User: The target is a DUF4261 domain-containing protein from a Deltaproteobacteria bacterium: MKGALGFFVPAGEALRSREQIEAAMGRKAGQGPPPIDMWSNIRAIALLQEEGERWLLIDLVGMGQLGLPDQEAIFADGKEQPDAVQGLLRNACMHVLSGRPIPAGSTSDDGAGRRWTASFATGVVAPKRDVVRWLPEQGPRPSEALLQKLTPR

The starting design is a 63-residue minibinder: VIVGNPMANPERPLIFYKGFHRALERKLRKMPPGADEEKRRMILAQMASNREAIRELRRELAQ

In silico complex, binder last:
Amino acid sequence: MKGALGFFVPAGEALRSREQIEAAMGRKAGQGPPPIDMWSNIRAIALLQEEGERWLLIDLVGMGQLGLPDQEAIFADGKEQPDAVQGLLRNACMHVLSGRPIPAGSTSDDGAGRRWTASFATGVVAPKRDVVRWLPEQGPRPSEALLQKLTPR
Amino acid sequence: VIVGNPMANPERPLIFYKGFHRALERKLRKMPPGADEEKRRMILAQMASNREAIRELRRELAQ
Repeated sequence: MKGALGFFVPAGEALRSREQIEAAMGRKAGQGPPPIDMWSNIRAIALLQEEGERWLLIDLVGMGQLGLPDQEAIFADGKEQPDAVQGLLRNACMHVLSGRPIPAGSTSDDGAGRRWTASFATGVVAPKRDVVRWLPEQGPRPSEALLQKLTPR
Repeated sequence: VIVGNPMANPERPLIFYKGFHRALERKLRKMPPGADEEKRRMILAQMASNREAIRELRRELAQ
């Protein structure tokens, strides 16, 4: 039985059989969506505006339940494709789940033509946690002062 | 390191599910008895699903 779309329905209800096969849209195990949504949430948060840029956060929260780092991306509004950023974070999460660390300086292409670089950090915005932080290889990056203001004590 | 889509080639999904299964085992081992029973049930259910996925993937790769 495939996973639900964040909603579990009792056995026997017909409407789950087609929709829950979102999990079965690849009937083979390697073609369905990865099962990480039960263990993590994606958040999208507008951060403070600084130096002519509105800064945005997309992060993935919850991997600490399994003793693993969360993932976060910080970027200027209008410079990146948020759906591509979400995919990047899910790929990074699955990379770590497969037993492979993400060292600082690692890179990832997001499928929208953007390359991102990883570092280790304390995540901006609560909860206080260790994260892999992804910043764009090209284009504006948040200042260290902004990052420090946003980082929980 | 280059981080990509872990589902991009035939052996990557198997590596993913094995690693995920080990992470769940570690978490289960560290959980105090009698605490967080709902989370324990979720972990056990995910481990069962992972075993089935691993079995299917091995079958396909042996083909």

Where do they meet?

Reply: The binder's N-terminal loop runs along the target's strand at T107 and S108, while its two helices face the target's P35, W39, M94 and L97. All structures and binding effects here come from computation, not measurement.

User: Is complex formation favoured or disfavoured by the binder replacements I2E/K27L/I43A?

Reply: Favoured, by prediction, and this becomes the best design so far. In the loop, I2 only grazes the target, whereas E2 hydrogen-bonds to its T107 and forms a salt bridge with its R115, despite the like-charged D109 nearby. In helix 1, L27 trades the lysine's contacts with the target's Q65 and L66 for packing on W39, which helix 2 still touches through A43. The new polar bonds plausibly help, but no replacement is tested alone.

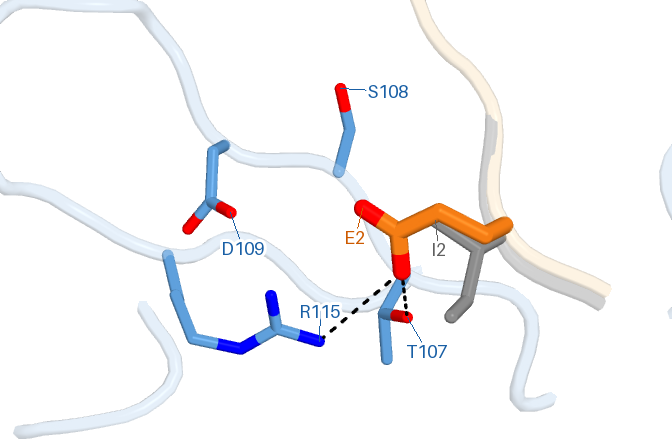
I2E beside the target's T107, D109 and R115, with the old side chain gray, the new one orange and target residues blue. Dashes in these pictures mark polar contacts in a single prediction; the text goes by what most predictions agree on, which may be fewer bonds.

User: Does P6W/G19V/A53Q disrupt association, relative to that design?

Reply: Yes, predicted association is severely disrupted, with no reliable pose. The loop's P6 had rested on the target's N91 and M94, G19 in helix 1 had skimmed L97 and S98, and A53 in helix 2 had no stable contact. Each side chain grows, so crowding is possible. The step is discarded.

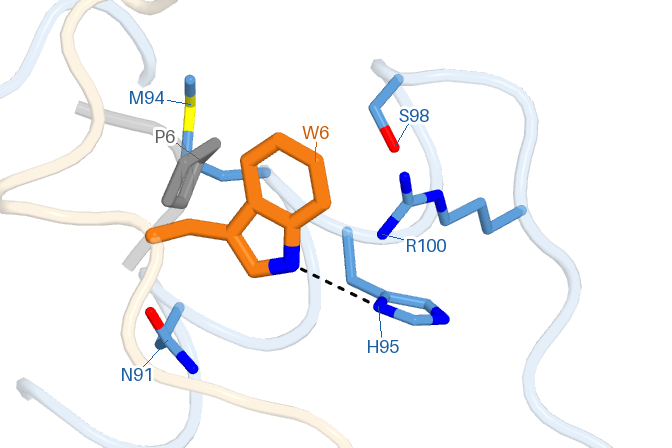
P6W with the target's N91, M94 and H95.

User: Does M7Y/R22T/L57Q loosen the binder's hold?

Reply: Yes, the modelled hold is much reduced, and no convincing complex emerges. The loop's M7 only brushes the target's P35 and M94, R22 in helix 1 hardly reaches S98, and L57 in helix 2 has no lasting contact. Such marginal contacts don't explain the loss.

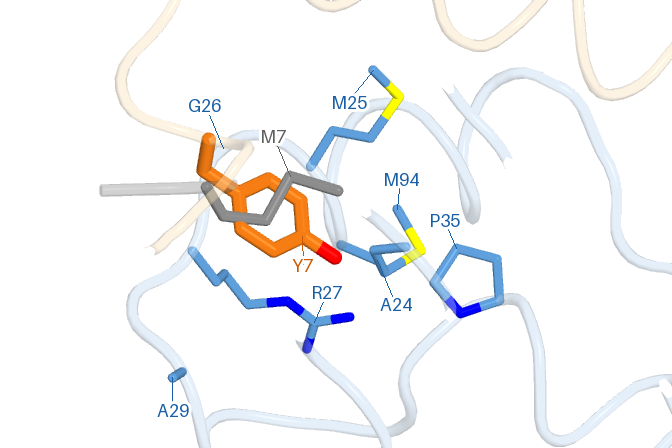
M7Y with target residues including A29, P35 and M94.

User: State how F20I alters the interaction.

Reply: The predicted interaction is greatly diminished, leaving no trustworthy pose. F20, in helix 1, lays its ring against the target's P35, W39 and L97. Isoleucine is also hydrophobic, but smaller and branched near the backbone, so it probably cannot fill that space. F20 stays.

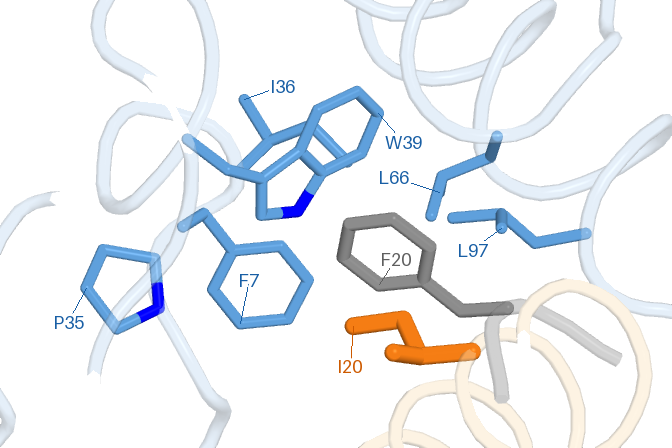
F20I among the target's P35, I36, W39 and L97.

User: True or false: with L24D/L57R/E60V, the binder no longer binds as well as the best design so far.

Reply: True, it is predicted to bind far less well and finds no dependable position. L24 in helix 1 packs against the target's W39, where a charged aspartate could be costly. L57 and E60 in helix 2 have no consistent target contact, but changing them might disturb the fold, so the cause stays open.

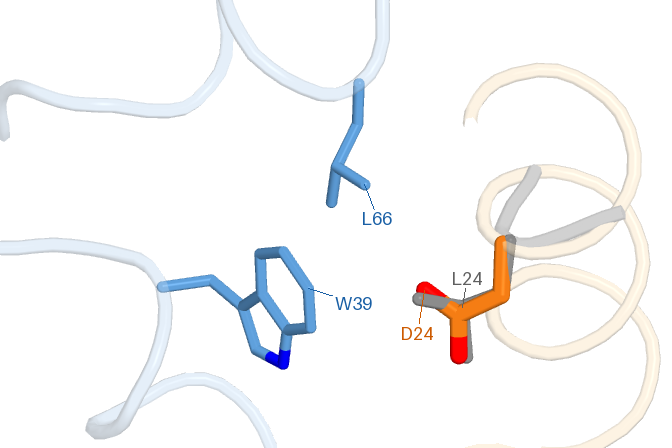
L24D near the target's W39 and L66, overlaid on the earlier design's pose.

User: How should V1L/V3N/M7V rank against the best design so far?

Reply: Far below it in predicted binding, with no credible pose. The loop's V1 and V3 form backbone hydrogen bonds with the target's T107, like a short added strand. V1 also touches P103, and V3 nestles among A92, H95, I102 and W134, while M7 makes only glancing contact. Polar asparagine seems a poor match for the V3 site, though it is not isolated here.

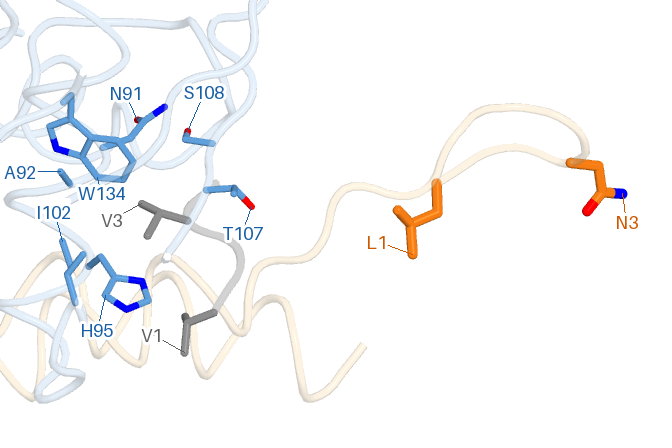
V3N and V1L near the target's H95, I102, T107 and W134, overlaid on the earlier design's pose.

User: Is complex formation favoured or disfavoured by P13Q?

Reply: Strongly favoured in the prediction, making this the best design so far. P13, early in helix 1, has no regular partner, whereas Q13 packs against the target's A29. The loop also shifts: P6 gains the target's H95, V3 loses A92, and R12 leaves the like-charged R100. Removing proline may let the helix and loop settle better, beyond the added contact.

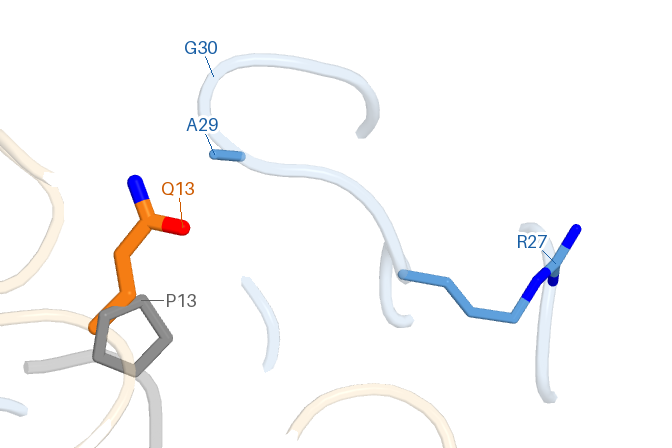
P13Q beside the target's R27, A29 and G30.

User: Does L24N/S49I/R58E disrupt association?

Reply: No, predicted association is promoted, and this is now the best design so far. In helix 2, S49 scarcely meets the target, but I49 packs on its A24 and M25, a good nonpolar match. N24 gives up most of leucine's contact with the target's W39, and position 58 has no stable contact either way. Elsewhere, the binder's I15, F20 and Q46 gain the target's S98, I36 and M38, respectively. I49 is a plausible contributor, though not separated from the others.

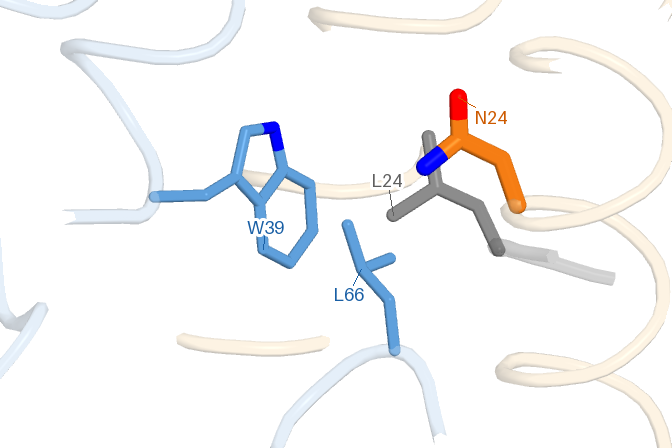
L24N beside the target's W39 and L66.

User: Does K39Y loosen the hold?

Reply: Yes, the computed hold is reduced. The binder's K39, in helix 2, both packs against and hydrogen-bonds to the target's Q65. Tyrosine keeps the packing but loses the bond, which may account for the drop, and the binder's Q46 also loses the target's M38. Lysine stays.

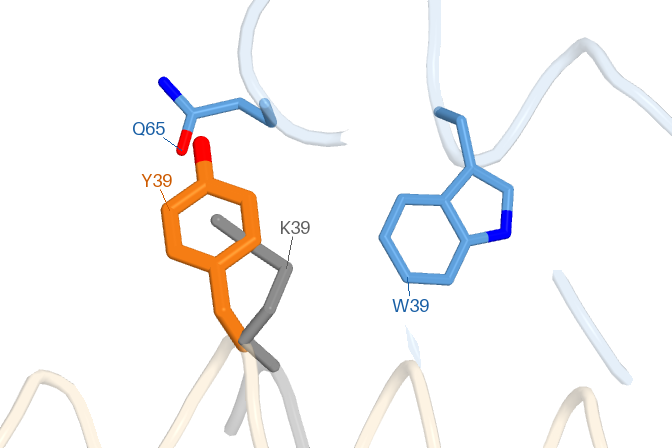
K39Y with the target's W39 and Q65.

User: State how K39R alters the interaction.

Reply: It leaves the predicted interaction about the same. Arginine preserves both the packing and the hydrogen bond with the target's Q65, suggesting that a long, flexible hydrogen-bond donor suits this position. With no clear gain, the best design so far keeps K39.

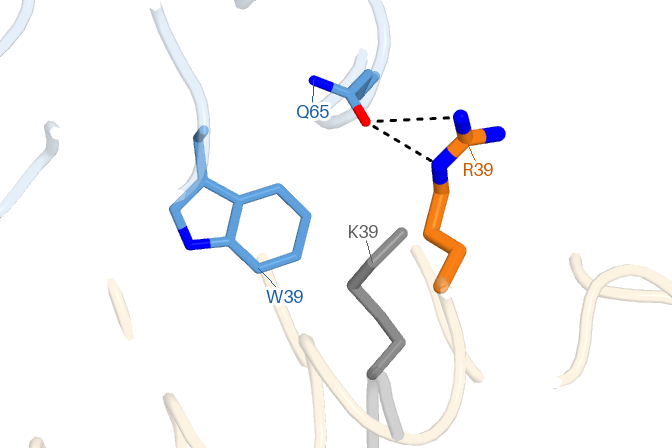
K39R with the target's W39 and Q65.

User: True or false: with N50L, the binder no longer binds as well.

Reply: True, predicted binding is far poorer, and no pose is reliable. N50 in helix 2 has no persistent target contact, so the contacts offer no explanation. It may support the binder's own shape, and it is retained.

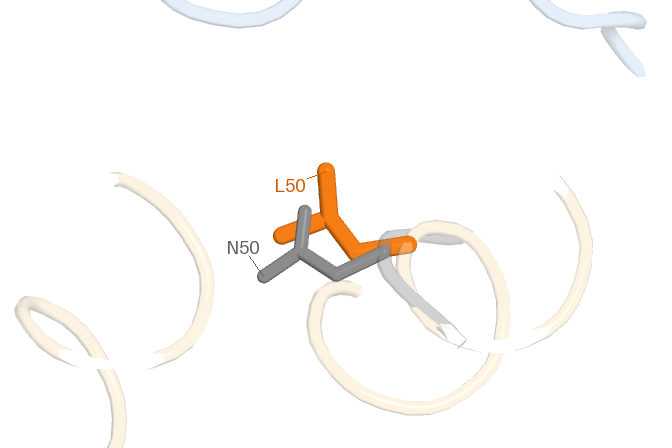
N50L overlaid on the earlier design's pose, with no target residue close enough to draw.

User: How should V3A/N5L/N24H rank?

Reply: Far below the best design so far in predicted binding. A3 loses valine's packing on the target's H95, I102 and W134 and its backbone bonds to T107 and S108. Position 5 moves from the target's N91 to M94, and E2 loses its bonds to T107 and R115. H24 packs more fully than asparagine on the target's W39 and L66, without rescuing the design. The loop appears to slip off the strand, perhaps because alanine is too small to anchor it.

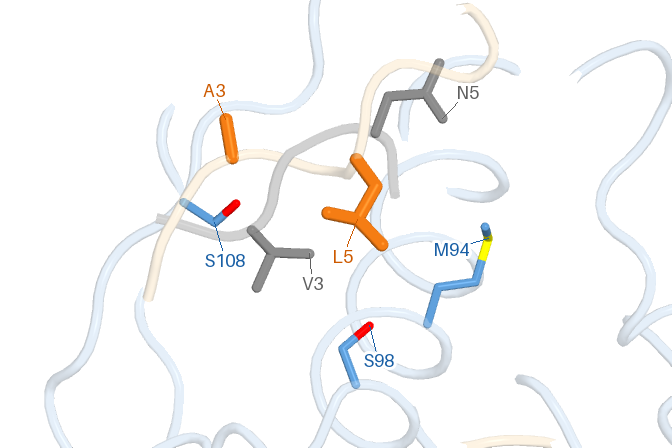
V3A and N5L near the target's M94, S98 and S108, with the old binder overlaid on the new pose.

User: Is complex formation favoured or disfavoured by V3L/F20I/E38R?

Reply: Heavily disfavoured, with no convincing complex predicted. F20I was very damaging alone and could be enough here, since it removes the ring contacting the target's P35, I36, W39 and L97. That obscures whether leucine fits the V3 site, or whether charge reversal matters at E38 in helix 2, which just skirts the target's L15, R16 and I21.

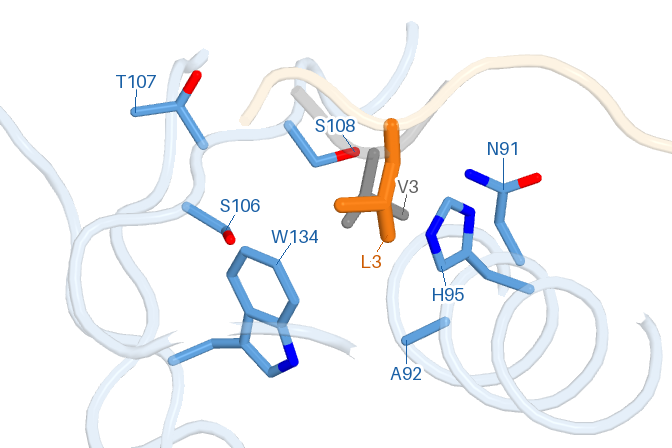
V3L among the target's H95, T107, S108 and W134.

User: Does E2L/F16L/A23T disrupt association?

Reply: Yes, modelled association is badly disrupted, and the binder cannot be placed with confidence. Leucine cannot make E2's side-chain bonds to the target's T107 and R115. In helix 1, F16 had covered the target's P35, M94 and L97, while A23 had lightly touched L66 and L97. Losing the salt bridge may contribute, but the effects can't be separated.

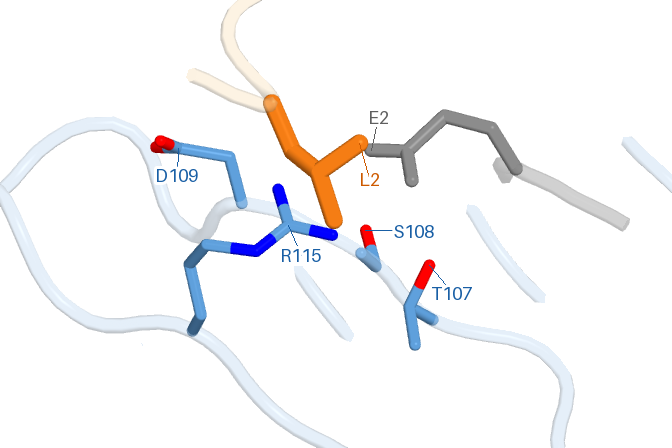
E2L near the target's T107, D109 and R115, overlaid on the earlier design's pose.

User: Does F20Y/K39L/Q46I loosen the hold?

Reply: Yes, the predicted hold is reduced. Y20 keeps the ring's packing and adds a hydrogen bond to the backbone of the target's P35. However, L39 exchanges the bond to the target's Q65 for packing on W39, and I46 still touches M38 and W39 but loses glutamine's hydrogen bond to W39. Those polar losses may outweigh the gains, which include a bond from the binder's N24 to W39. The step is not kept.

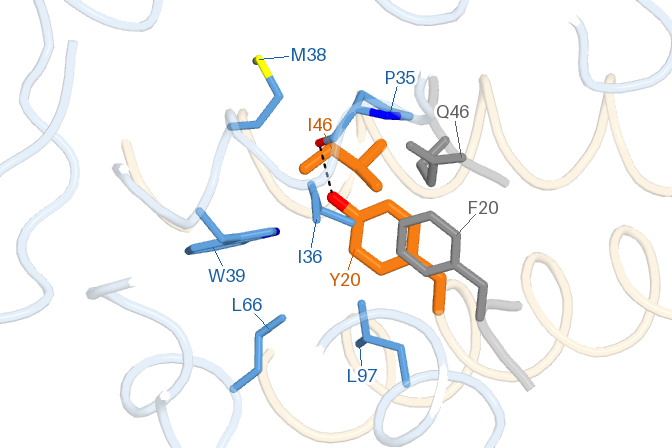
F20Y and Q46I with the target's P35, M38, W39 and L97.

User: State how F16V alters the interaction.

Reply: The computed interaction is essentially unaltered. V16 keeps the target's M94, loses P35 and L97, and picks up P34. The binder's M7 and Y17 also reach P34, perhaps compensating. A ring seems dispensable here, but without an improvement F16 stays.

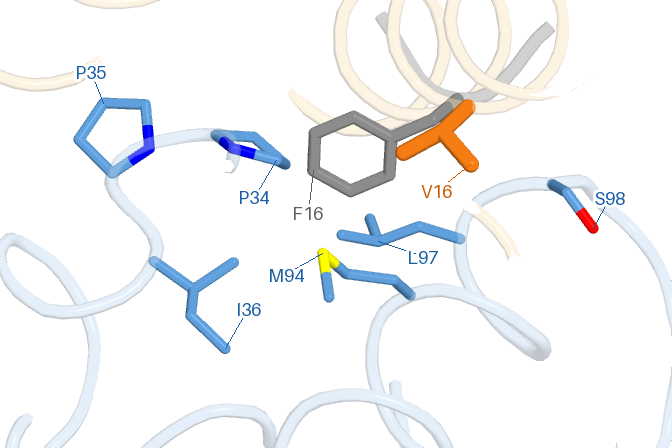
F16V near the target's P34, P35, M94 and L97.

User: True or false: with A23G/A43R/A45G, the binder no longer binds as well.

Reply: True, it is expected to bind far less well, with no dependable pose. A23 and A43 only brush the target, the latter at W39, while A45 packs on its M25. Glycines could destabilise both helices, and arginine could crowd the interface, but neither idea is tested alone.

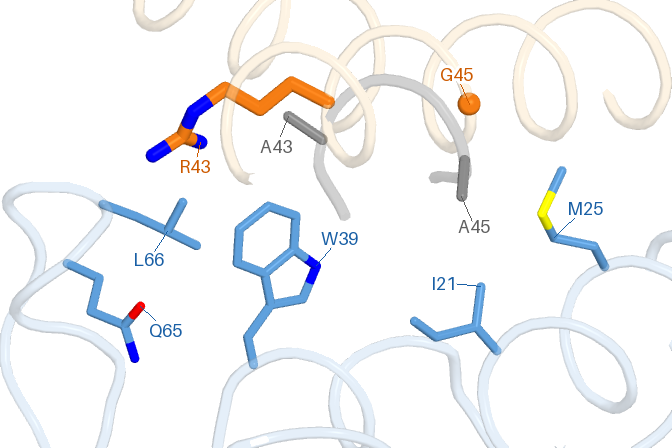
A43R and A45G near the target's M25, W39 and Q65.

User: Which design is best overall?

Reply: The one carrying I2E/P13Q/L24N/K27L/I43A/S49I/R58E, which has a confidently modelled interface and is predicted to bind far better than the start: VEVGNPMANPERQLIFYKGFHRANERLLRKMPPGADEEKRRMALAQMAINREAIRELERELAQ

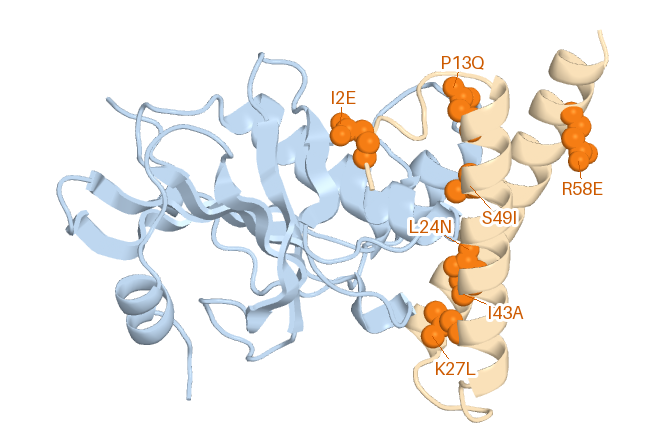
The whole final complex, with the target pale blue, the binder pale orange and side chains that differ from the start as orange spheres.

User: What does this target want from a binder?

Reply: The predictions favour an N-terminal loop paired with the target's strand at T107 and S108, with V3 against its H95, I102 and W134, and E2 reaching its R115. In helix 1, they favour glutamine over proline at 13 and an aromatic ring at 20 against the target's P35, I36, W39 and L97, while 16 accepts valine as well as phenylalanine.

In helix 2, lysine or arginine at 39 suits the target's Q65. The best design also has Q46 hydrogen-bonding to the target's W39, L27 and M42 packing on that tryptophan, and A45 and I49 covering its M25.

The clearest replacements to avoid are F20I, K39Y and N50L, the last despite N50 having no steady target contact. Changing V3, removing E2's charge and putting glycine in the helices also look risky, though that evidence comes only from combined replacements.